A binder for this site on dihydrofolate reductase from Cetobacterium must satisfy two kinds of chemistry at once. The target's strands expose aliphatic and aromatic side chains, while charged and hydrogen-bonding groups lie among them and in the adjoining loops. Covering nonpolar surface is generally favorable, but taking water away from a polar group is costly unless the binder offers a partner in return.

Target sequence: MLSLIVAMDENNLIGNNNCMPWDIPEDLNLFKEITSNSIVIMGRKTFQSIGRPLPNRINFVLTKDKNFFHKDIQIFNCPDNALKKALSLQKITNKKIFIIGGKTIYEYFLPLINEFHFSYIKGKFFGDTFFPEINTSNFYIANTREFKDFIYIHYIKNTCNF

Starting minibinder, 94 residues: MIIVQPSAPRPVADDHEVFYLVVQVDFLARDPDGTRRRPVRRHLVFRVDVRDGGGRIRITVKAGRDEWAEIQRDPRLARRIERAMARTVAAVLA

All structures here are computed, and every effect on binding is a judgment drawn from how a predicted interface is rated, with nothing measured. Each step edits the current lead, meaning the best binder so far, and is compared with it.

## Step 1: Ile3→Val + His43→Asp

Ile3, on the binder's first strand, only grazes target Asn135, while His43, on the fourth, rests against target Tyr120. With Ile3→Val + His43→Asp, the binder likely ranks below the starting design, which remains the lead. The variant cannot be placed reliably on the target. A carboxylate may be a poor substitute for a ring beside a tyrosine, but the two edits cannot be judged separately.

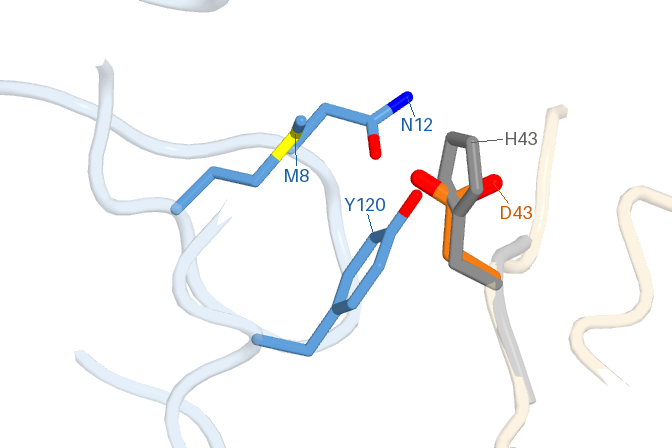
His43→Asp, overlaid on the earlier pose, with the old side chain in gray, the new in orange, and target Met8, Asn12 and Tyr120 in blue. Each close-up shows one of several predicted models, with close polar atoms joined by dashes; only those that persist from model to model count as bonds in the text.

## Step 2: Ile3→Leu

This edit moves the branch point of the side chain that grazes target Asn135. According to the prediction, the Ile3→Leu variant binds the target better than the current lead, and it is carried forward. Leu3 lies against target Ser137. Since the two side chains are isomers, the gain probably comes from shape.

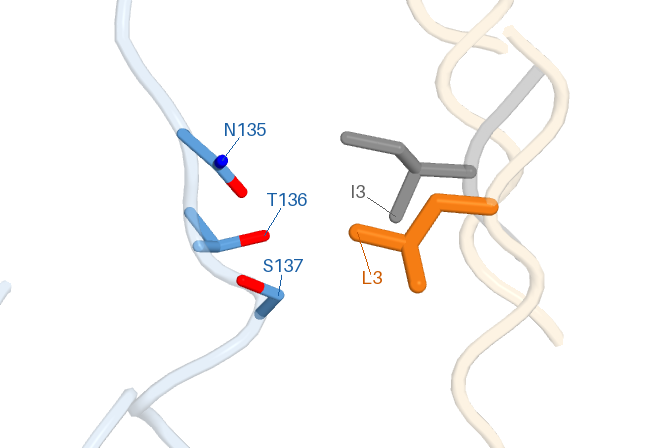
Ile3→Leu beside target Asn135, Thr136 and Ser137.

## Step 3: Val45→Ile + Lys62→Gly

Val45, on the fourth strand, contacts target Tyr120 and Ile151. Lys62, on the fifth, lies across target Ile151 and Glu146, forming a salt bridge with the latter. After Val45→Ile + Lys62→Gly, the binder is predicted to bind far more loosely. Ile45 keeps its partners and adds target Ile153, but Gly62 only brushes target Lys122 and Ile151, and binder Gln5 stops packing against target Thr136. Removing the lysine side chain is the more obvious suspect, although neither edit is tested alone.

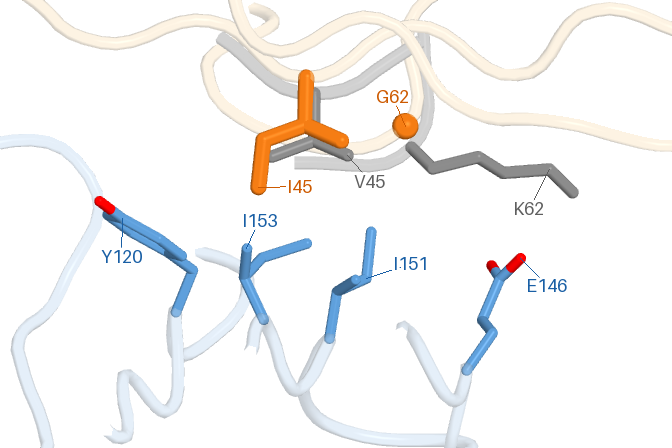
Val45→Ile + Lys62→Gly with target Tyr120, Glu146, Ile151 and Ile153.

## Step 4: Tyr20→Trp

Tyr20, on the third strand, covers target Thr144 and Glu146 and hydrogen-bonds to that glutamate. For binding to the target, Tyr20→Trp is predicted to be harmful. The indole covers the same residues and reaches target Ile151, but its hydrogen bond goes to target Thr144. The extra surface apparently does not repay the loss of a bond to a charged acceptor.

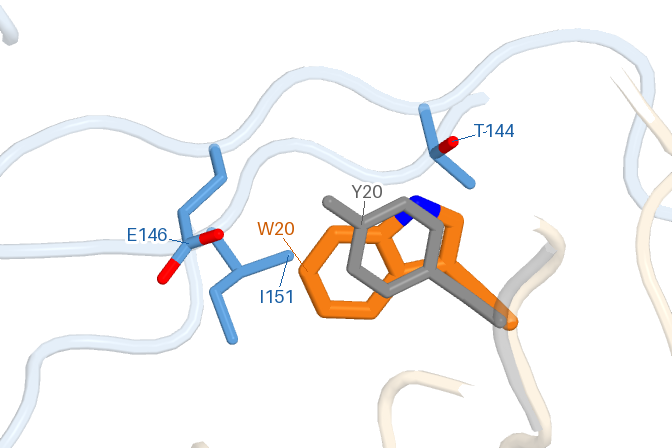
Tyr20→Trp with target Thr144, Glu146 and Ile151.

## Step 5: Arg47→Trp + Asp66→Leu

Arg47, on the fourth strand, forms a salt bridge with target Glu146. Asp66, on the first helix, touches target Lys124 and makes a backbone hydrogen bond with target Glu10, whose like charge is close by. The computed effect of Arg47→Trp + Asp66→Leu on binding is strongly negative. No dependable arrangement of the complex emerges. Tryptophan cannot replace the salt bridge, which may contribute, but the leucine could share the blame.

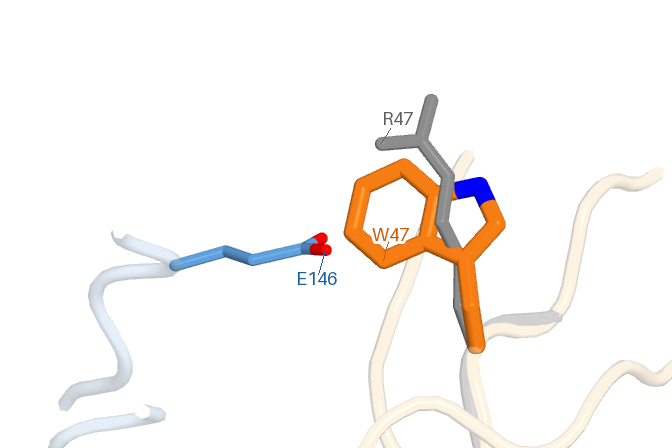
Arg47→Trp near target Glu146, overlaid on the earlier pose.

## Step 6: Gln5→Asn

Gln5, on the first strand, hydrogen-bonds to the backbone of target Thr136 and Phe139, and also bonds to and lies against the threonine's side chain. With Gln5→Asn, the binder likely ranks far below the current lead. Its position on the target becomes uncertain. Asparagine keeps the amide but is one methylene shorter, which suggests that these bonds need the full reach of glutamine.

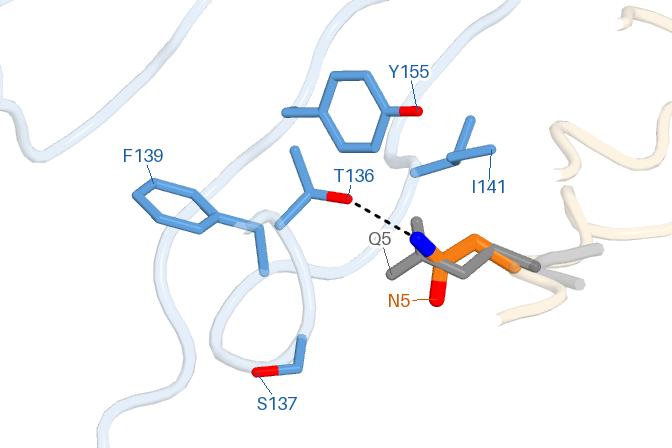
Gln5→Asn with target Thr136, Ser137 and Phe139.

## Step 7: Arg41→Ile

Arg41, on the fourth strand, leans on target Glu133 and makes backbone-mediated hydrogen bonds with target Asn12 and Ile134. According to the prediction, the Arg41→Ile variant binds about as well as the current lead, and it is not adopted. Ile41 retains only the contact with target Glu133, so the hydrogen bonds seem to add little net benefit.

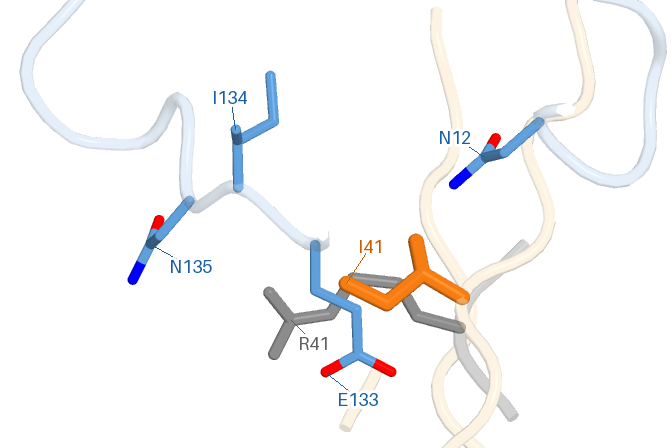
Arg41→Ile with target Asn12, Glu133 and Ile134.

## Step 8: Val22→Phe

Val22, on the third strand, nestles against target Ile141 and Ile153. After Val22→Phe, the binder is expected to bind much more loosely. The prediction offers no trustworthy pose. Both side chains are hydrophobic, so size is the likely problem: a phenyl ring in a space suited to valine could hold the two sheets apart.

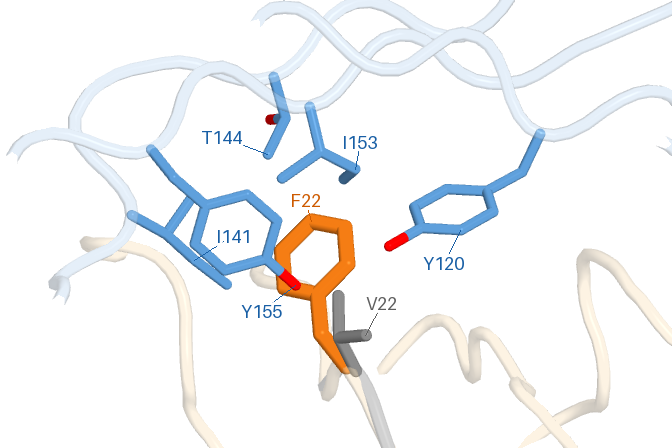
Val22→Phe, overlaid on the earlier pose, among target Tyr120, Ile141, Ile153 and Tyr155.

## Step 9: Gln5→Leu

This edit removes the amide that bonds to target Thr136 and Phe139. For binding, Gln5→Leu is computed to be harmful. Leu5 settles against target Ile141 and Tyr155 instead. Elsewhere, binder Tyr20 loses its packing with target Glu146, and binder Gln24 its hydrogen bond to target Thr136. Taken with the asparagine result, this implies that the position needs both length and polarity, with nonpolar contact only a partial substitute.

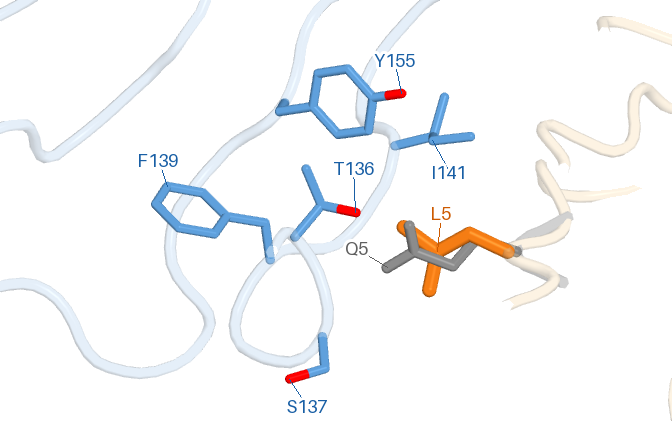
Gln5→Leu with target Thr136, Phe139, Ile141 and Tyr155.

## Step 10: Gly64→Pro

Gly64 sits in the loop before the first helix, in faint contact with target Glu10. The predicted effect of Gly64→Pro on binding is strongly negative. The complex is left poorly defined, and so slight a contact does not explain the loss. Glycine allows backbone angles that proline forbids, so the edit may distort the turn into the helix.

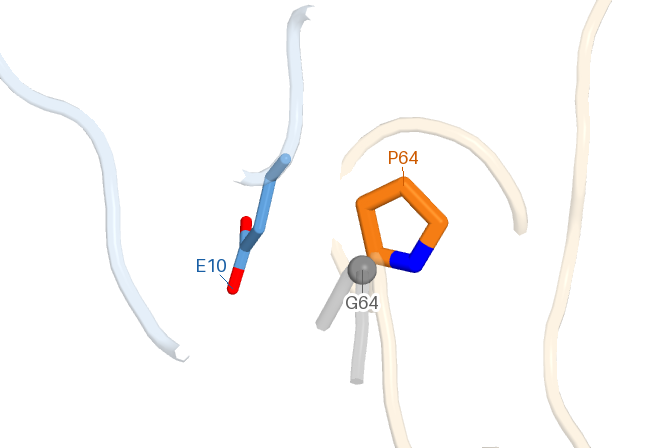
Gly64→Pro near target Glu10.

## Step 11: Tyr20→Trp + Leu28→Val

Both positions lie on the third strand, where Tyr20 engages target Thr144 and Glu146 and Leu28 has no consistent partner on the target. With Tyr20→Trp + Leu28→Val, the binder likely ranks far below the current lead. There is no reliable pose from which to read contacts. Tryptophan alone is already unfavorable, and the valine may add to the damage through the binder's own fold.

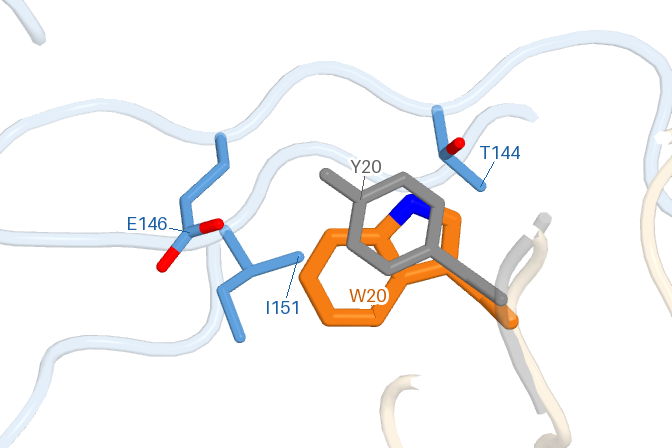
The Tyr20→Trp edit of this pair, with target Thr144, Glu146 and Ile151.

## Step 12: Asp66→Trp

Here a bulky aromatic replaces the helix aspartate that lies by target Glu10 and Lys124. According to the prediction, the Asp66→Trp variant binds worse than the current lead. The binder docks differently, with Trp66 just skimming target Glu146. Any relief of charge repulsion seems to be outweighed, perhaps because the indole fits poorly in the original arrangement.

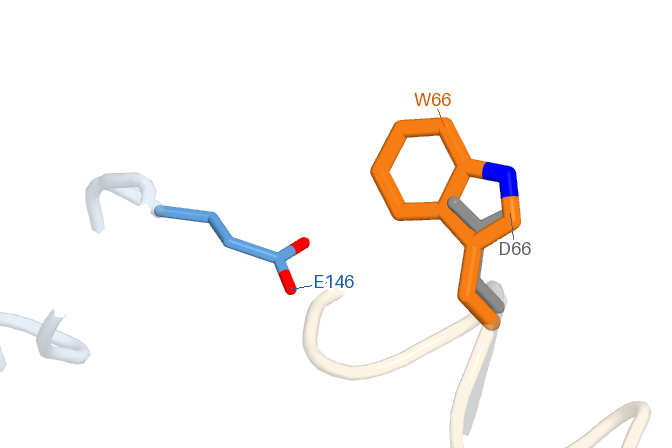
Asp66→Trp near target Glu146, with the old binder overlaid on the new pose.

## Step 13: Glu67→Val

Glu67, on the first helix, forms a salt bridge with target Lys124. After Glu67→Val, the binder is predicted to bind far more tightly, and Val67 joins Leu3 in the current lead. The valine rests on target Glu10. Binder Arg65 gains a backbone hydrogen bond to that residue and binder Val22 reaches target Tyr120, while binder Asp66 leaves target Lys124.

In the starting design, Glu67 lies close to the like charge of target Glu10. Removing this carboxylate plausibly lets the helix seat better, which can be worth more than a surface salt bridge.

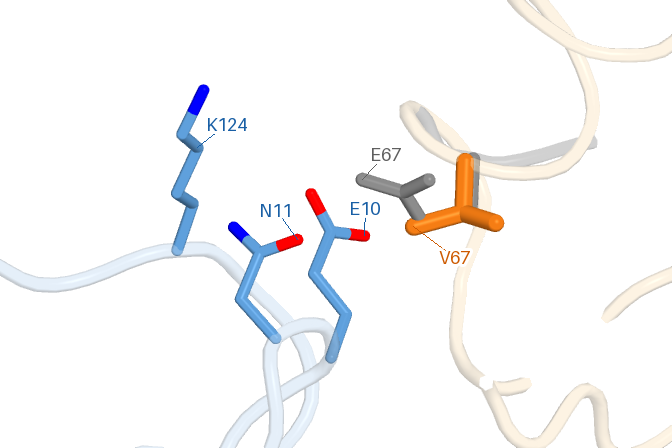
Glu67→Val with target Glu10, Asn11 and Lys124.

## Step 14: Tyr20→Gln

A flexible amide replaces the ring that covers target Thr144 and bonds to target Glu146. For binding, Tyr20→Gln is predicted to be very harmful. No convincing pose is found. Glutamine can donate a hydrogen bond but has no ring, while tryptophan has a ring but bonds elsewhere. Tyrosine seems to supply both the flat surface and a well-placed donor.

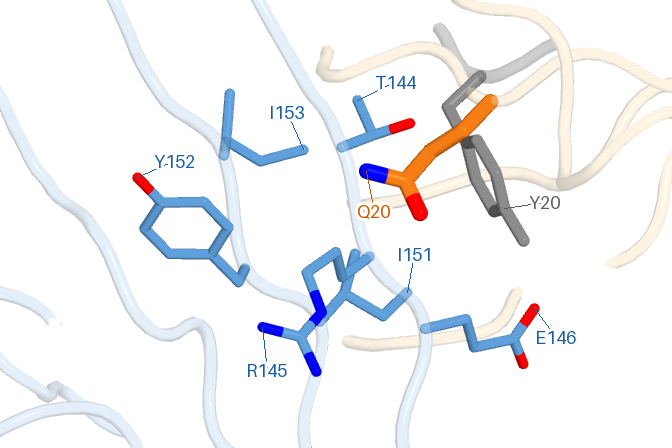
Tyr20→Gln, overlaid on the earlier pose, with target Thr144, Glu146, Ile151 and Ile153.

## Step 15: Arg10→Leu

Arg10, on the second strand, makes glancing contact with target Asn143 and Thr144. The modelled effect of Arg10→Leu on binding is essentially neutral, and the arginine stays. Leu10 has no lasting contact with the target, as would be expected of a peripheral position with little to lose.

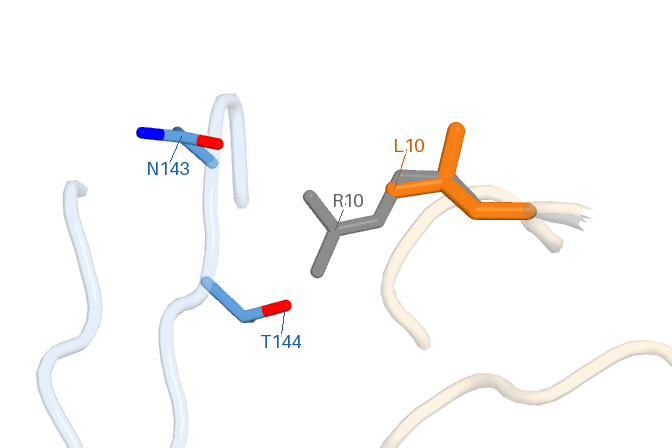
Arg10→Leu near target Asn143 and Thr144.

## Step 16: His43→Phe + Asp66→Lys

His43 rests on target Tyr120, and Asp66 now lies against the like-charged target Glu10, with a backbone hydrogen bond between them. With His43→Phe + Asp66→Lys, the binder likely ranks alongside the current lead, and neither edit is kept.

Phe43 spreads over target Met8, Phe118, Tyr120 and Ile134 and adds a backbone bond to the tyrosine. Lys66 keeps its backbone bond and touches target Lys124. Binder Leu3 and Gln24 gain contacts around target Thr136, but binder Val22, Arg42 and Lys62 lose theirs with target Tyr120, Asn11 and Ile151, respectively. The gains and losses may simply cancel.

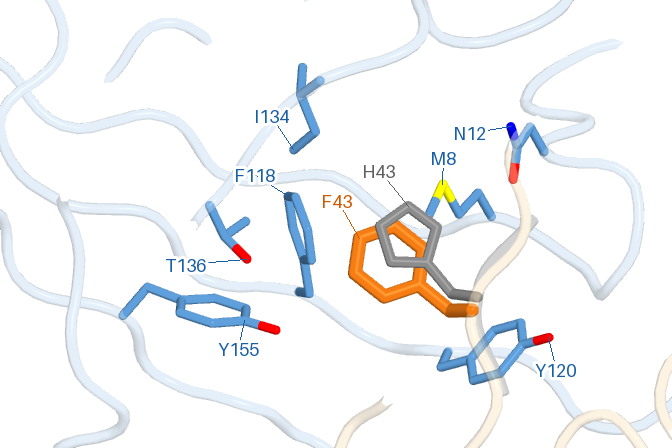
His43→Phe among target Met8, Phe118, Tyr120 and Ile134.

## Step 17: Lys62→Ile + Asp66→Asn

Lys62 pairs with target Glu146 and touches target Ile151, but sits near the positive target Lys122. Asp66 likewise faces its own charge on target Glu10. According to the prediction, the Lys62→Ile + Asp66→Asn variant binds better than the current lead, and both edits are carried forward.

Ile62 packs against target Glu146 and Ile151, and Asn66 adds a hydrogen bond to target Glu10. Binder Tyr20 reaches target Ile151 and binder Gln24 engages target Asn135, although binder Gln5, Val22 and Arg41 give up some contact. Each edit removes a likely repulsion while preserving packing, so either or both may be responsible.

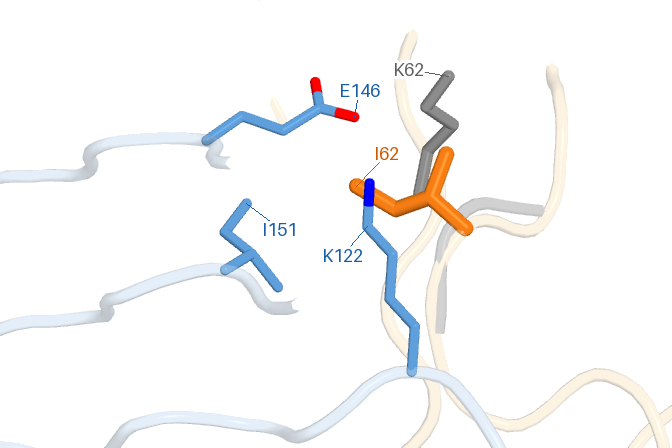
Lys62→Ile with target Lys122, Glu146 and Ile151.

## Step 18: Arg10→Lys

This edit keeps the positive charge of Arg10, which now only brushes target Thr144. After Arg10→Lys, the binder is expected to bind much as before, and the lead is unchanged. Lys10 scarcely reaches target Asn143 and Thr144, again suggesting that this position contributes little.

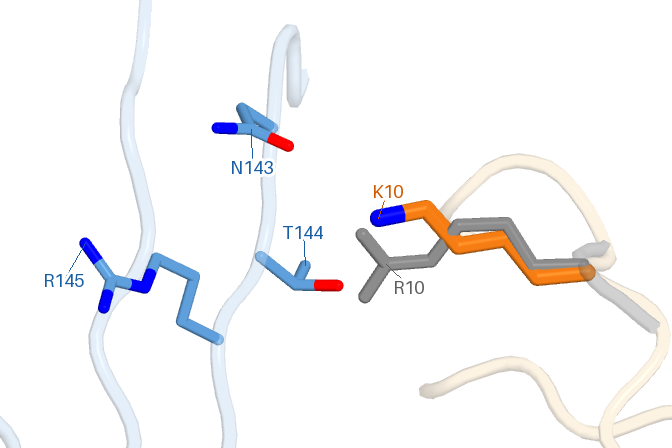
Arg10→Lys near target Asn143, Thr144 and Arg145.

## The resulting design

The best design of the series carries Ile3→Leu + Lys62→Ile + Asp66→Asn + Glu67→Val. It ranks far above the start, and its interface is predicted with confidence.

Final sequence: MILVQPSAPRPVADDHEVFYLVVQVDFLARDPDGTRRRPVRRHLVFRVDVRDGGGRIRITVIAGRNVWAEIQRDPRLARRIERAMARTVAAVLA

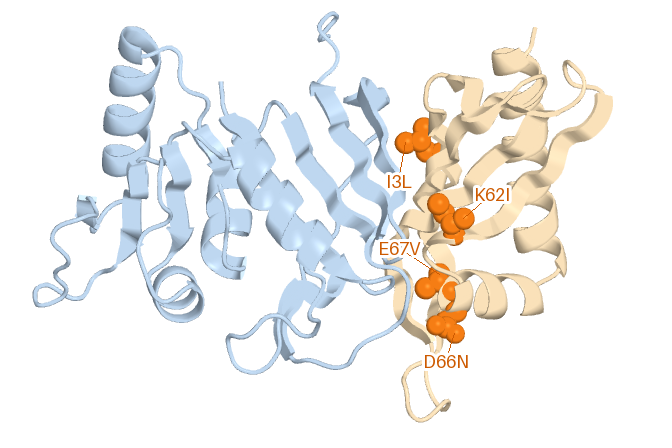
The final complex, with the target in pale blue, the binder in pale orange, and side chains that differ from the start as orange spheres.

Against the target's strands, the predictions favor closely fitted side chains: a small valine at binder position 22 for target Ile141 and Ile153, and a tyrosine at 20 to cover and hydrogen-bond to target Glu146. Binder His43, Val45 and Ile62 cover target Tyr120 and Ile151, and binder Arg47 supplies a salt bridge to target Glu146, although these positions are tested only in paired edits.

Along the target's loops, the predictions favor glutamine at binder position 5 to reach the backbone of target Thr136 and Phe139, with leucine at 3 beside it. Near target Glu10 they favor modest, uncharged side chains on the binder's helix, most clearly valine at 67 and, less certainly, asparagine at 66. Binder positions 10 and 41 tolerate the replacements tried.

They disfavor an acid at binder position 67, bulky aromatics at 22 or 66, proline for the loop glycine at 64, a shorter or nonpolar residue at 5, and probably the loss of the side chain at 62. Across this site, matching shape and avoiding like charges appear to count for more than simply adding contacts.